A tyrosine next to the C terminus marks the site on the target, a DUF6036 domain-containing protein from Bacillota, and loops from both chains of the starting antibody Fv gather around it. All structures here are modeled, so every effect on binding is a prediction rather than a measurement.

Target: MLEYESTIISPKYKERAIKLNKFRYLNVYLLSPEDIIVSKIIRLEQKDIEDIDELIEIADKELINQIIDEVLLRDDLYESKKNQFIKRLPQFKERYYV

Starting Fv: VH: EVQLQQSGPELVKPGASVKMSCKASGYTYTNFVMHWNKQSHGKSLEWIGYIILKSGKLGYNHKFKGKATLTVDKSSSTAYMDVRTLTSEDSAVYYCGRLFRSPNSYWGQGTTLTVSS VL: DVLMTQTPLSLPVSLGDQASISCRSSQTYPDENFKLLVEWYLQKPGQSPKLLIYKNSNRASGVPDRFSGSGSGTDFTLKISRVEAEDLGVYYCFQSRPSRSTFGGGTKLEIK

This is the structural model for those sequences.
Amino acid sequence: MLEYESTIISPKYKERAIKLNKFRYLNVYLLSPEDIIVSKIIRLEQKDIEDIDELIEIADKELINQIIDEVLLRDDLYESKKNQFIKRLPQFKERYYV
Amino acid sequence: EVQLQQSGPELVKPGASVKMSCKASGYTYTNFVMHWNKQSHGKSLEWIGYIILKSGKLGYNHKFKGKATLTVDKSSSTAYMDVRTLTSEDSAVYYCGRLFRSPNSYWGQGTTLTVSS
Amino acid sequence: DVLMTQTPLSLPVSLGDQASISCRSSQTYPDENFKLLVEWYLQKPGQSPKLLIYKNSNRASGVPDRFSGSGSGTDFTLKISRVEAEDLGVYYCFQSRPSRSTFGGGTKLEIK
């Protein structure tokens, strides 16, 4: 098992993503800025913070909160990952006015 | 080009209230965080609070809670600040500004408030 | 809640001198992955403040390279390598958080 199905993303990410059609045998999607930002909350290493700092200027903060809620409603995440995500939320929201 | 145009000077009596405005134009930012600041003559800048133009989400310096009230008219991109129960200590220049962590910041020209008997 | 202590309050210099201004925050983020971000502003007499440094060390658009910012944690410094007449005025450090944004008390850079 490759396992990264524990990736912290909304199950609705495809509704916002851009599909890249240059691959004949693969479905490749570009995530929305908001989905990318939420996916980085659990790790928050320096590179992730730099990425979020750049994206937050164009992101819809109400949508970020919606995506956070969608992630929190998943029942297919390992509890340790979900708990780490929840632990990071208050400081993330304070730093970015979310 | 981003511009912040503030309302003109105010001369008011103690005990009154005043409402001043800050109109933002020329911006493309989704997340325009508008800050308000006070500067009494010859004194340092004090932060009053912020309001996000799109959502109306706001926060205050606790010193100004109950003294200042921030609102926004989203359709005109205009932020407002009401200052109530005026005393001479409220005499100051009040600035609106975009002070959010970016290579450019923008300040309004300031609104001079004079509270005098 | 957050206090930004700025020193010195007055900094007399001769043109061409190096100048250094310090700013200390009483708090930072509990999670060490989040770093406090400080901006530096210059206010000349009769003018609105203008941004010099954002995110601790990045120069704003059009700011000469004689200005540099540094620091991390709770201690931050603005340096001017060679003071020019146009640099005179009052310098402020500023940090922003949703309910805890704070200016430092200001440093007046003036001729001896």
């Amino acid at each position: 098992m490759l396992e990264y199905e524990s990736t912290i993303i909304s199950p609705k990410y495809k509704e916002r993503a851009i599909k890249l059609n240059k691959f004949r045998y693969l479905n490749v999607y570009l995530l929305s800025p908001e989905d990318i930002i939420v996916s980085k909350i659990i790790r928050l290493e320096q590179k992730d913070i730099e990425d979020i700092d750049e994206l937050i200027e164009i992101a819809d903060k109400e949508l970020i909160n919606q995506i956070i809620d969608e992630v929190l409603l998943r029942d297919d995440l390992y509890e340790s990952k979900k708990n780490q995500f929840i632990k990071r939320l208050p400081q993330f929201k304070e730093r970015y006015y979310v | 080009e981003v511009q912040l145009q503030q309302s003109g000077p105010e001369l008011v009596k103690p005990g009154a209230s005043v409402k001043m405005s800050c109109k933002a134009s020329g911006y493309t930012y989704t997340n325009f965080v508008m800050h308000w600041n006070k500067q009494s003559h010859g004194k340092s800048l004090e932060w009053i609070g912020y309001i996000i133009l799109k959502s109306g989400k706001l926060g205050y310096n606790h010193k100004f809670k109950g003294k200042a009230t921030l609102t926004v008219d989203k359709s005109s991109s205009t932020a407002y600040m009401d200052v109530r129960t005026l005393t001479s200590e409220d005499s100051a220049v009040y600035y609106c500004g975009r002070l959010f962590r970016s290579p450019n910041s923008y300040w309004g020209q300031g609104t001079t408030l004079t509270v005098s008997s | 809640d957050v206090l930004m202590t700025q020193t010195p309050l007055s900094l007399p210099v001769s043109l061409g001198d190096q100048a250094s201004i310090s700013c200390r925050s009483s708090q930072t983020y509990p999670d060490e992955n989040f770093k406090l971000l400080v901006e530096w502003y210059l206010q000349k007499p009769g003018q609105s403040p203008k941004l010099l440094i954002y995110k601790n060390s990045n120069r704003a658009s059009g700011v000469p390279d004689r200005f540099s910012g540094s620091g991390s944690g709770t201690d931050f410094t603005l340096k001017i390598s060679r003071v020019e007449a146009e640099d005179l005025g009052v310098y402020y450090c500023f940090q922003s958080r949703p309910s805890r944004s704070t200016f430092g008390g200001g440093t007046k850079l003036e001729i001896k």

Numbering is sequential along each chain. Antibody residues are labelled heavy or light; unlabelled residues belong to the target. Each round modifies the baseline, the best design so far, and only improvements are carried forward.

Round 1, light p.Phe34Val, shrinks a CDR-L1 side chain nestled among Leu44, Gln91, Phe92 and Arg95. The variant ranks worse and cannot be placed reliably. Valine is probably too short to span this patch.

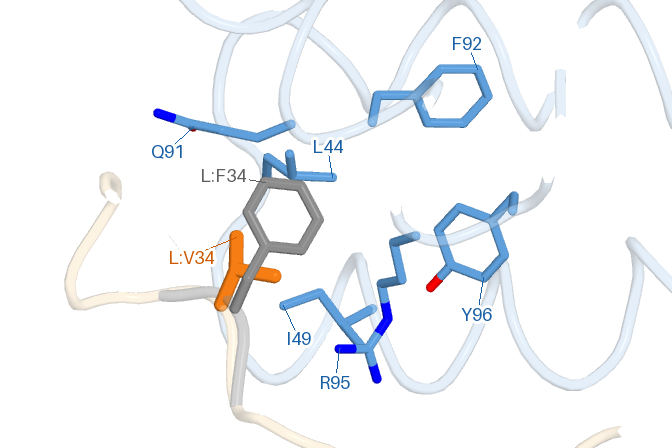
Light p.Phe34Val, old side chain gray and new orange, with target Leu44, Ile49, Gln91, Phe92, Arg95 and Tyr96 in blue. These views use one predicted model apiece and draw its polar contacts as dashes; the text follows the consensus of the predictions, so the two can differ.

Round 2, heavy p.Tyr50Ile/light p.Phe34Val/light p.Arg100Gly, repeats that change while removing a CDR-H2 ring from Tyr97 and a CDR-L3 salt bridge to Glu94. The set is predicted to be strongly deleterious. No dependable pose emerges, and the added losses may compound the first.

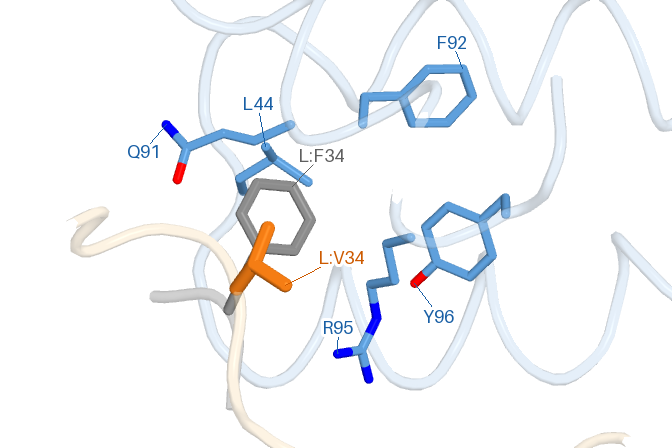
Light p.Phe34Val on the baseline pose, with Leu44, Gln91, Phe92, Arg95 and Tyr96.

Round 3 is heavy p.Asn31Ser/p.Lys57Gln. The CDR-H1 asparagine hydrogen-bonds to the Ile56 and Ala59 backbone and rests on Lys61; the CDR-H2 lysine grazes Tyr97 and Val98. The pair ranks better and becomes the baseline. Serine keeps the Ala59 and Lys61 contacts, while glutamine stays peripheral. Heavy Thr30 gains a bond to the Ile58 backbone, heavy Lys54 pairs with Asp60 and heavy Ser55 meets Glu62, although light Lys55 loses its salt bridge to Asp53. The heavy loops may settle closer, but neither change can be credited alone.

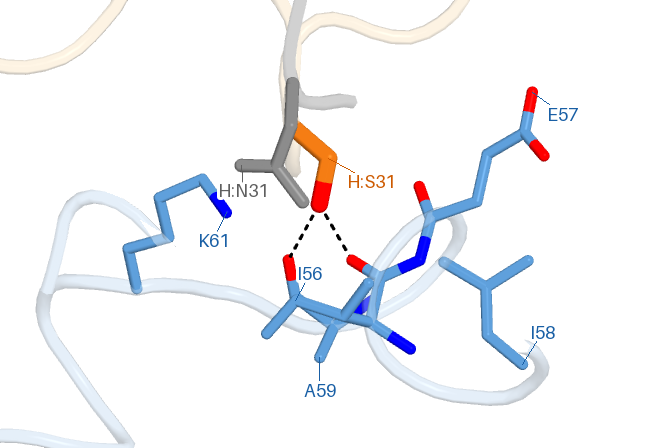
Heavy p.Asn31Ser with Ile56, Glu57, Ile58, Ala59 and Lys61.

Round 4, heavy p.Val33Ser/light p.Ser96Ala/light p.Ser101Lys, alters residues that respectively press against, brush and hydrogen-bond to Tyr97. It is predicted to destabilize the complex greatly. New contacts are unresolved, but the tyrosine plausibly loses both nonpolar cover and a polar partner.

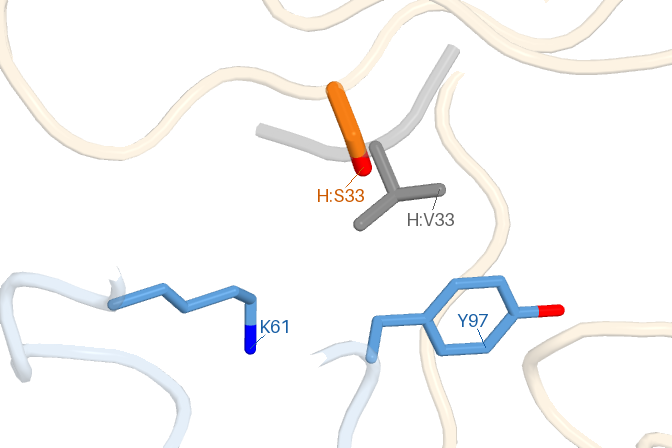
Heavy p.Val33Ser on the baseline pose, with Lys61 and Tyr97.

Round 5 is heavy p.Tyr50Ile/p.Arg101Ser/p.Ser102Thr. The tyrosine lies against Tyr97; in CDR-H3, the arginine hydrogen-bonds to the Arg95 backbone and the serine to Glu57. The variant ranks far worse, with no trustworthy placement. Losing the ring or the arginine's reach could be responsible.

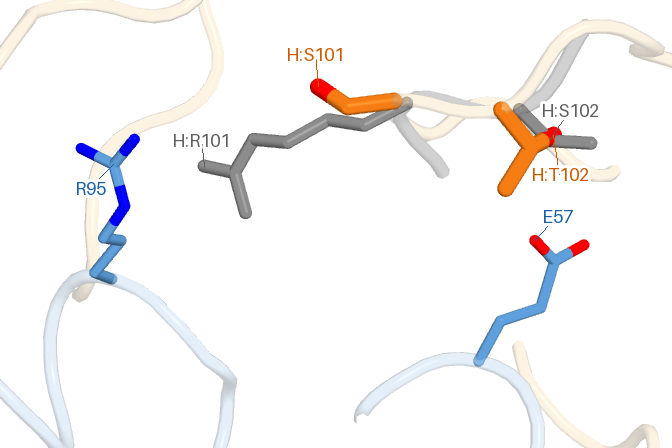
Heavy p.Arg101Ser/p.Ser102Thr on the baseline pose, with Glu57 and Arg95.

Round 6, heavy p.Arg98Lys/light p.Lys55Glu, replaces the CDR-H3 salt-bridge partner of Glu57 and a CDR-L2 lysine touching Asp53. A strongly deleterious effect is predicted, and the pose is uncertain. Lysine may not reproduce arginine's forked bonding geometry, and glutamate may repel Asp53.

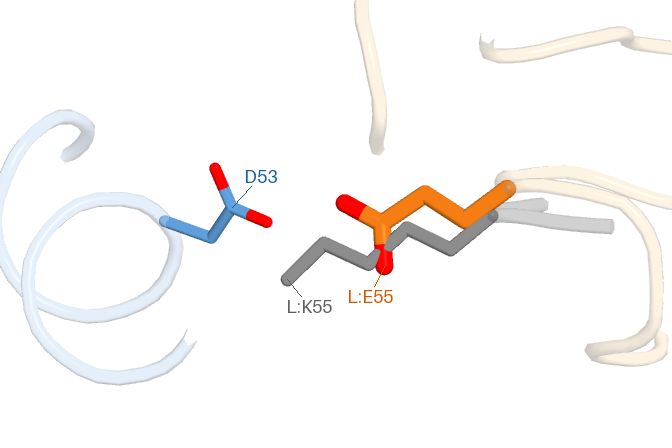
Light p.Lys55Glu beside Asp53.

Round 7, light p.Phe34Ser, removes the ring contacting Leu44, Gln91, Phe92, Arg95 and, in this baseline, Ile49. It ranks far worse. No clear binding mode remains, presumably because a small polar side chain leaves this largely nonpolar surface uncovered.

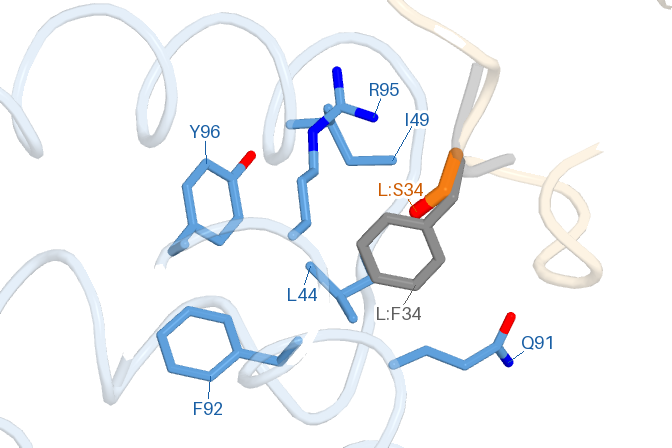
Light p.Phe34Ser on the baseline pose, with Leu44, Ile49, Gln91, Phe92, Arg95 and Tyr96.

Round 8, heavy p.Lys54Glu/p.Gln57Glu/p.Phe100Tyr, affects the Asp60 salt bridge, a glancing contact with Tyr97 and Val98, and a ring against Ile56, respectively. Marked destabilization is predicted, without a reliable structure. Repulsion from Asp60 is a likely contributor, though the second acid or the added hydroxyl could also matter.

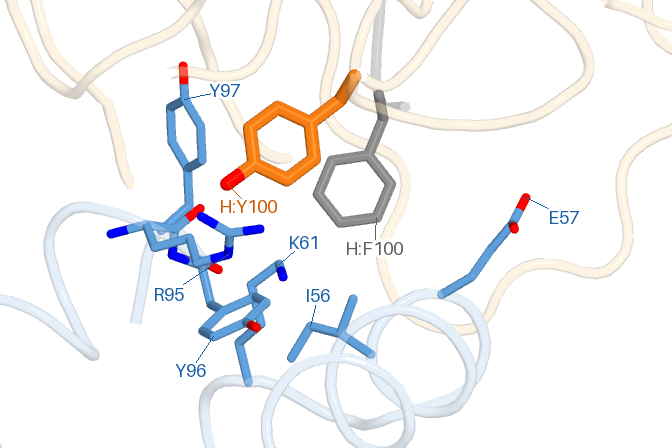
Heavy p.Phe100Tyr on the baseline pose, with Ile56, Glu57, Lys61, Arg95, Tyr96 and Tyr97.

Round 9, heavy p.Arg98Gln, neutralizes the partner of Glu57. This change alone is predicted to be strongly deleterious, leaving the interface undefined. Glutamine can hydrogen-bond but cannot form a salt bridge, which suggests that the charge pair is an anchor.

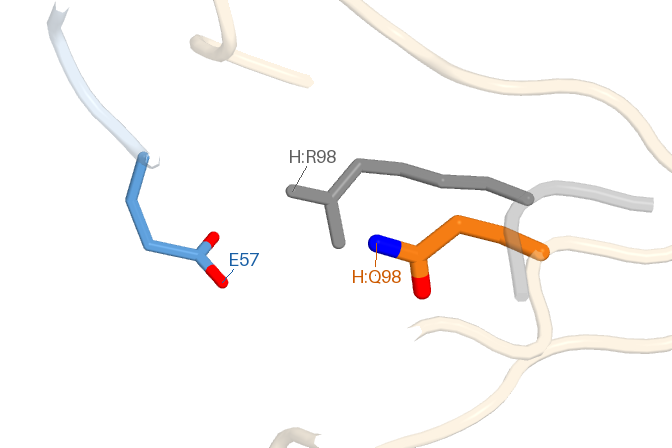
Heavy p.Arg98Gln beside Glu57.

Round 10, light p.Pro98Ile, replaces a CDR-L3 proline seated against Glu94 and Tyr97. The design ranks far worse and finds no convincing pose. Proline's compact, rigid ring probably shapes the loop in a way isoleucine cannot.

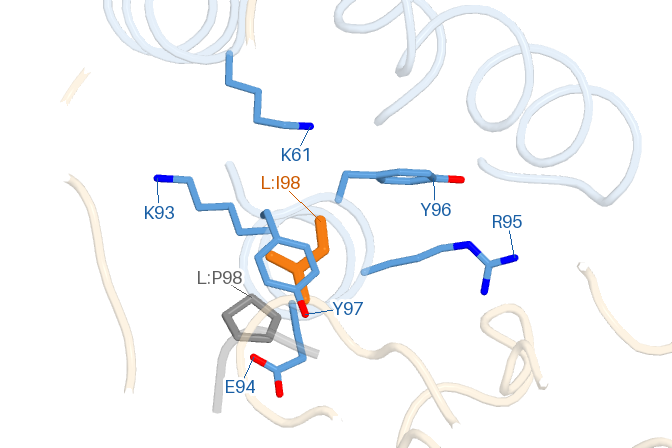
Light p.Pro98Ile on the baseline pose, with Lys61, Lys93, Glu94, Arg95, Tyr96 and Tyr97.

Round 11, light p.Leu37Phe, enlarges a CDR-L1 residue resting on Arg95. It is predicted to be deleterious. The ring's contacts are uncertain, but it may be too bulky for this space.

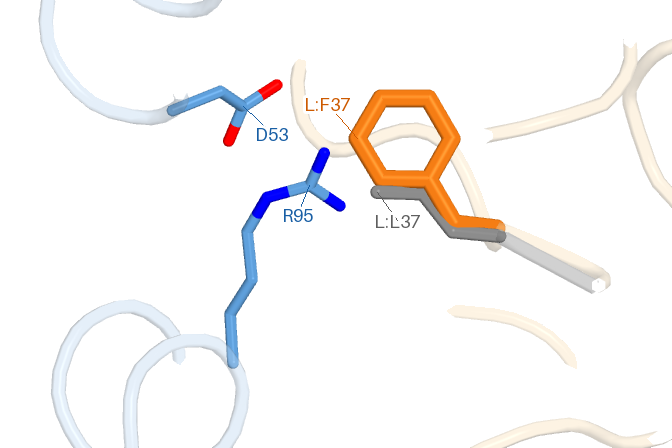
Light p.Leu37Phe with Asp53 and Arg95.

Round 12, heavy p.Ser31Val/p.Arg98Tyr/p.Arg101Lys, replaces the partners of the Ala59 backbone, Glu57 and the Arg95 backbone, respectively. The complex is predicted to be greatly destabilized, and its geometry is unresolved. Given round 9, losing the Glu57 salt bridge might suffice.

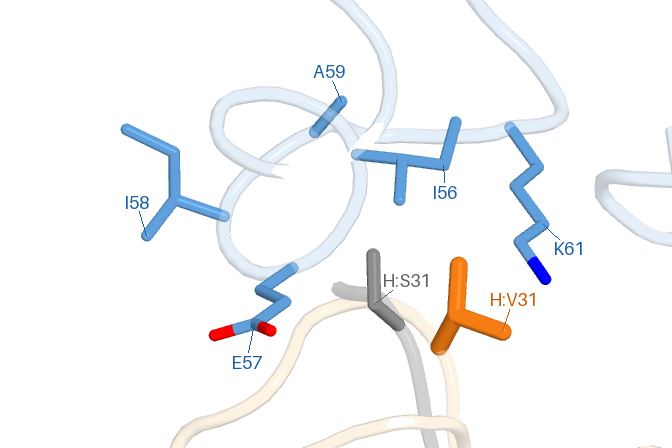
Heavy p.Ser31Val with Ile56, Glu57, Ile58, Ala59 and Lys61.

Round 13 is heavy p.Val33Phe/light p.Phe34Met/light p.Pro98Val. The original valine and proline flank Tyr97, and the original phenylalanine covers the Leu44 patch. The combination ranks far worse, with no credible pose. Crowding at Tyr97, a looser CDR-L3 and the lost ring are all possible causes.

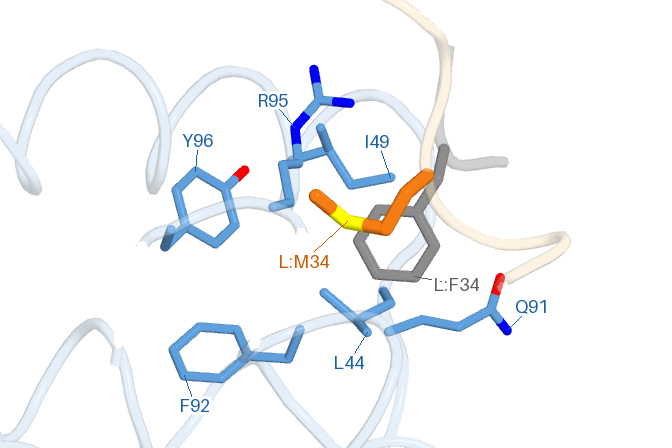
Light p.Phe34Met on the baseline pose, with Leu44, Ile49, Gln91, Phe92, Arg95 and Tyr96.

Round 14 is heavy p.Ser31Arg/heavy p.Gln57Ile/light p.Phe34Met. The serine contacts Ala59 and Lys61, the glutamine skims Tyr97 and Val98, and the ring occupies the Leu44 patch. The prediction is strongly deleterious, and new contacts cannot be assigned. Arginine may crowd or repel Lys61, and flexible methionine may substitute poorly for a flat ring.

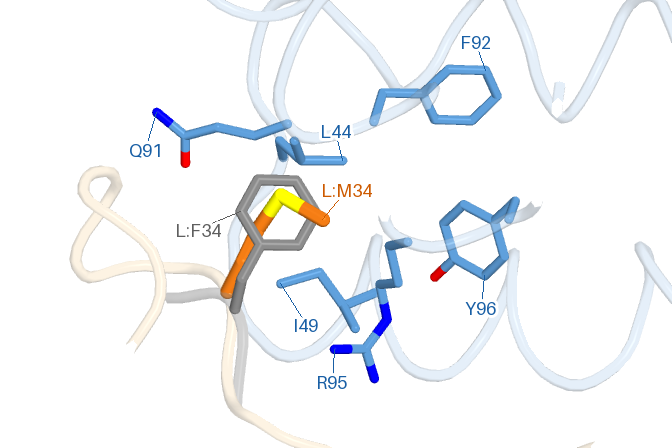
Light p.Phe34Met with Leu44, Ile49, Gln91, Phe92, Arg95 and Tyr96.

Round 15, light p.Leu37Ile, exchanges the leucine on Arg95 for its isomer. It is predicted to be neutral and is not kept. Isoleucine still meets Arg95, suggesting that a similar aliphatic volume fits. Heavy Thr30 gains a bond to the Ala59 backbone and light Lys55 pairs with Asp53, while heavy Phe100 leaves Ile56 and heavy Ser102 loses its Glu57 bond.

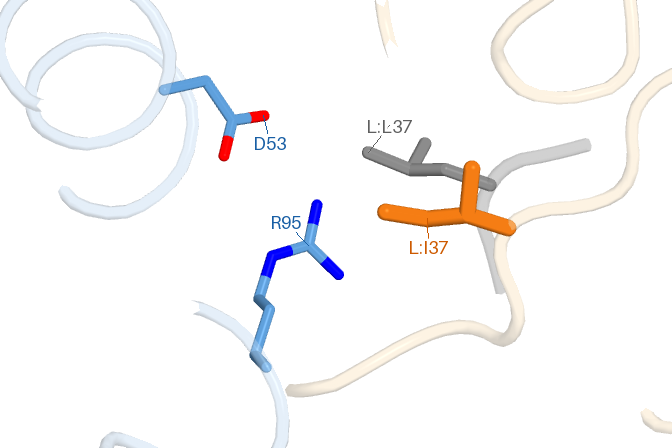
Light p.Leu37Ile with Asp53 and Arg95.

Round 16 is heavy p.Thr30Lys/light p.Asp31Trp/light p.Arg100Gly. The CDR-H1 threonine bonds to the Ile58 backbone and touches Ala59 and Asp60. The CDR-L1 aspartate pairs with Arg88 and bonds through its backbone to Gln91, while light Arg100 now has no consistent partner. The set is predicted to be strongly beneficial and becomes the baseline.

Lysine retains the Ala59 and Asp60 contacts and forms a salt bridge to Glu34; tryptophan lies against Pro90 and Gln91. Heavy His35 meets Tyr97 and light Lys55 pairs with Asp53. Lost are the contacts of heavy Ser102 with Glu57 and light Lys35 with Arg95, both hydrogen bonds, and the packing of light Pro30 on Gln91. Extra buried surface and better charge matching may explain the gain, but no change is isolated.

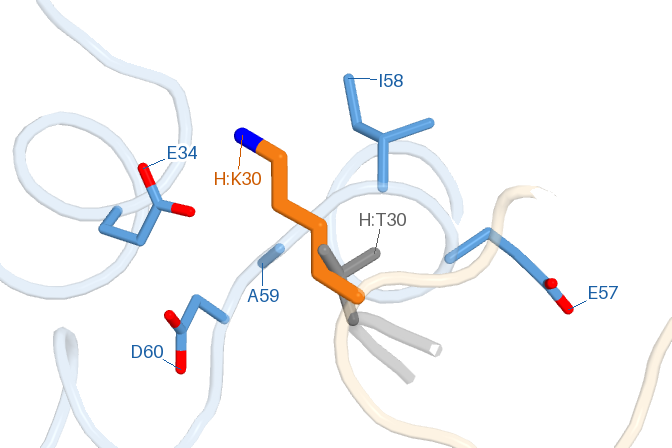
Heavy p.Thr30Lys with Glu34, Glu57, Ile58, Ala59 and Asp60.

Round 17, heavy p.Ser102Glu, replaces a CDR-H3 serine that now only brushes Glu57. It ranks better and is retained. The glutamate sits near the like-charged Glu57, so its own contacts do not explain the result. The benefit may be indirect: light Trp31 gains packing and a hydrogen bond to the backbone at Leu44, and heavy Phe100 shifts from Ile56 to Glu57, although the Asp53 salt bridge disappears.

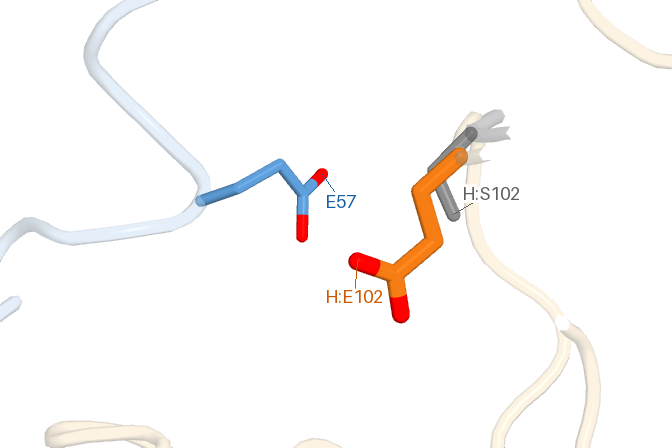
Heavy p.Ser102Glu beside Glu57.

The best design, from round 17, carries heavy p.Thr30Lys/p.Asn31Ser/p.Lys57Gln/p.Ser102Glu and light p.Asp31Trp/p.Arg100Gly. It ranks far better than the start, with a confidently modeled interface.

Final Fv: VH: EVQLQQSGPELVKPGASVKMSCKASGYTYKSFVMHWNKQSHGKSLEWIGYIILKSGQLGYNHKFKGKATLTVDKSSSTAYMDVRTLTSEDSAVYYCGRLFREPNSYWGQGTTLTVSS VL: DVLMTQTPLSLPVSLGDQASISCRSSQTYPWENFKLLVEWYLQKPGQSPKLLIYKNSNRASGVPDRFSGSGSGTDFTLKISRVEAEDLGVYYCFQSRPSGSTFGGGTKLEIK

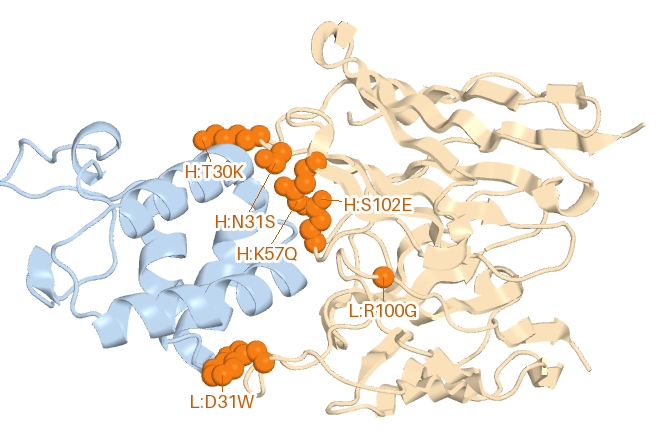
The final complex, target pale blue and binder pale orange, with side chains differing from the start as orange spheres.

For this target, the predictions most clearly favor phenylalanine at light 34 over the Leu44, Ile49 and Phe92 patch, arginine at heavy 98 opposite Glu57, proline at light 98 against Glu94 and Tyr97, and leucine or isoleucine at light 37 on Arg95. Less directly, combined changes support surrounding Tyr97 with heavy Val33, heavy Tyr50 and light Ser101, and placing serine at heavy 31, lysines at heavy 30 and 54 near Asp60, and tryptophan at light 31. Glutamate at heavy 102 is favored for unclear reasons, while the Glu34 and Asp53 salt bridges, absent from the final model, appear dispensable. The predictions disfavor small side chains at light 34, an aromatic ring at light 37, and losing the charge at heavy 98 or the proline at light 98.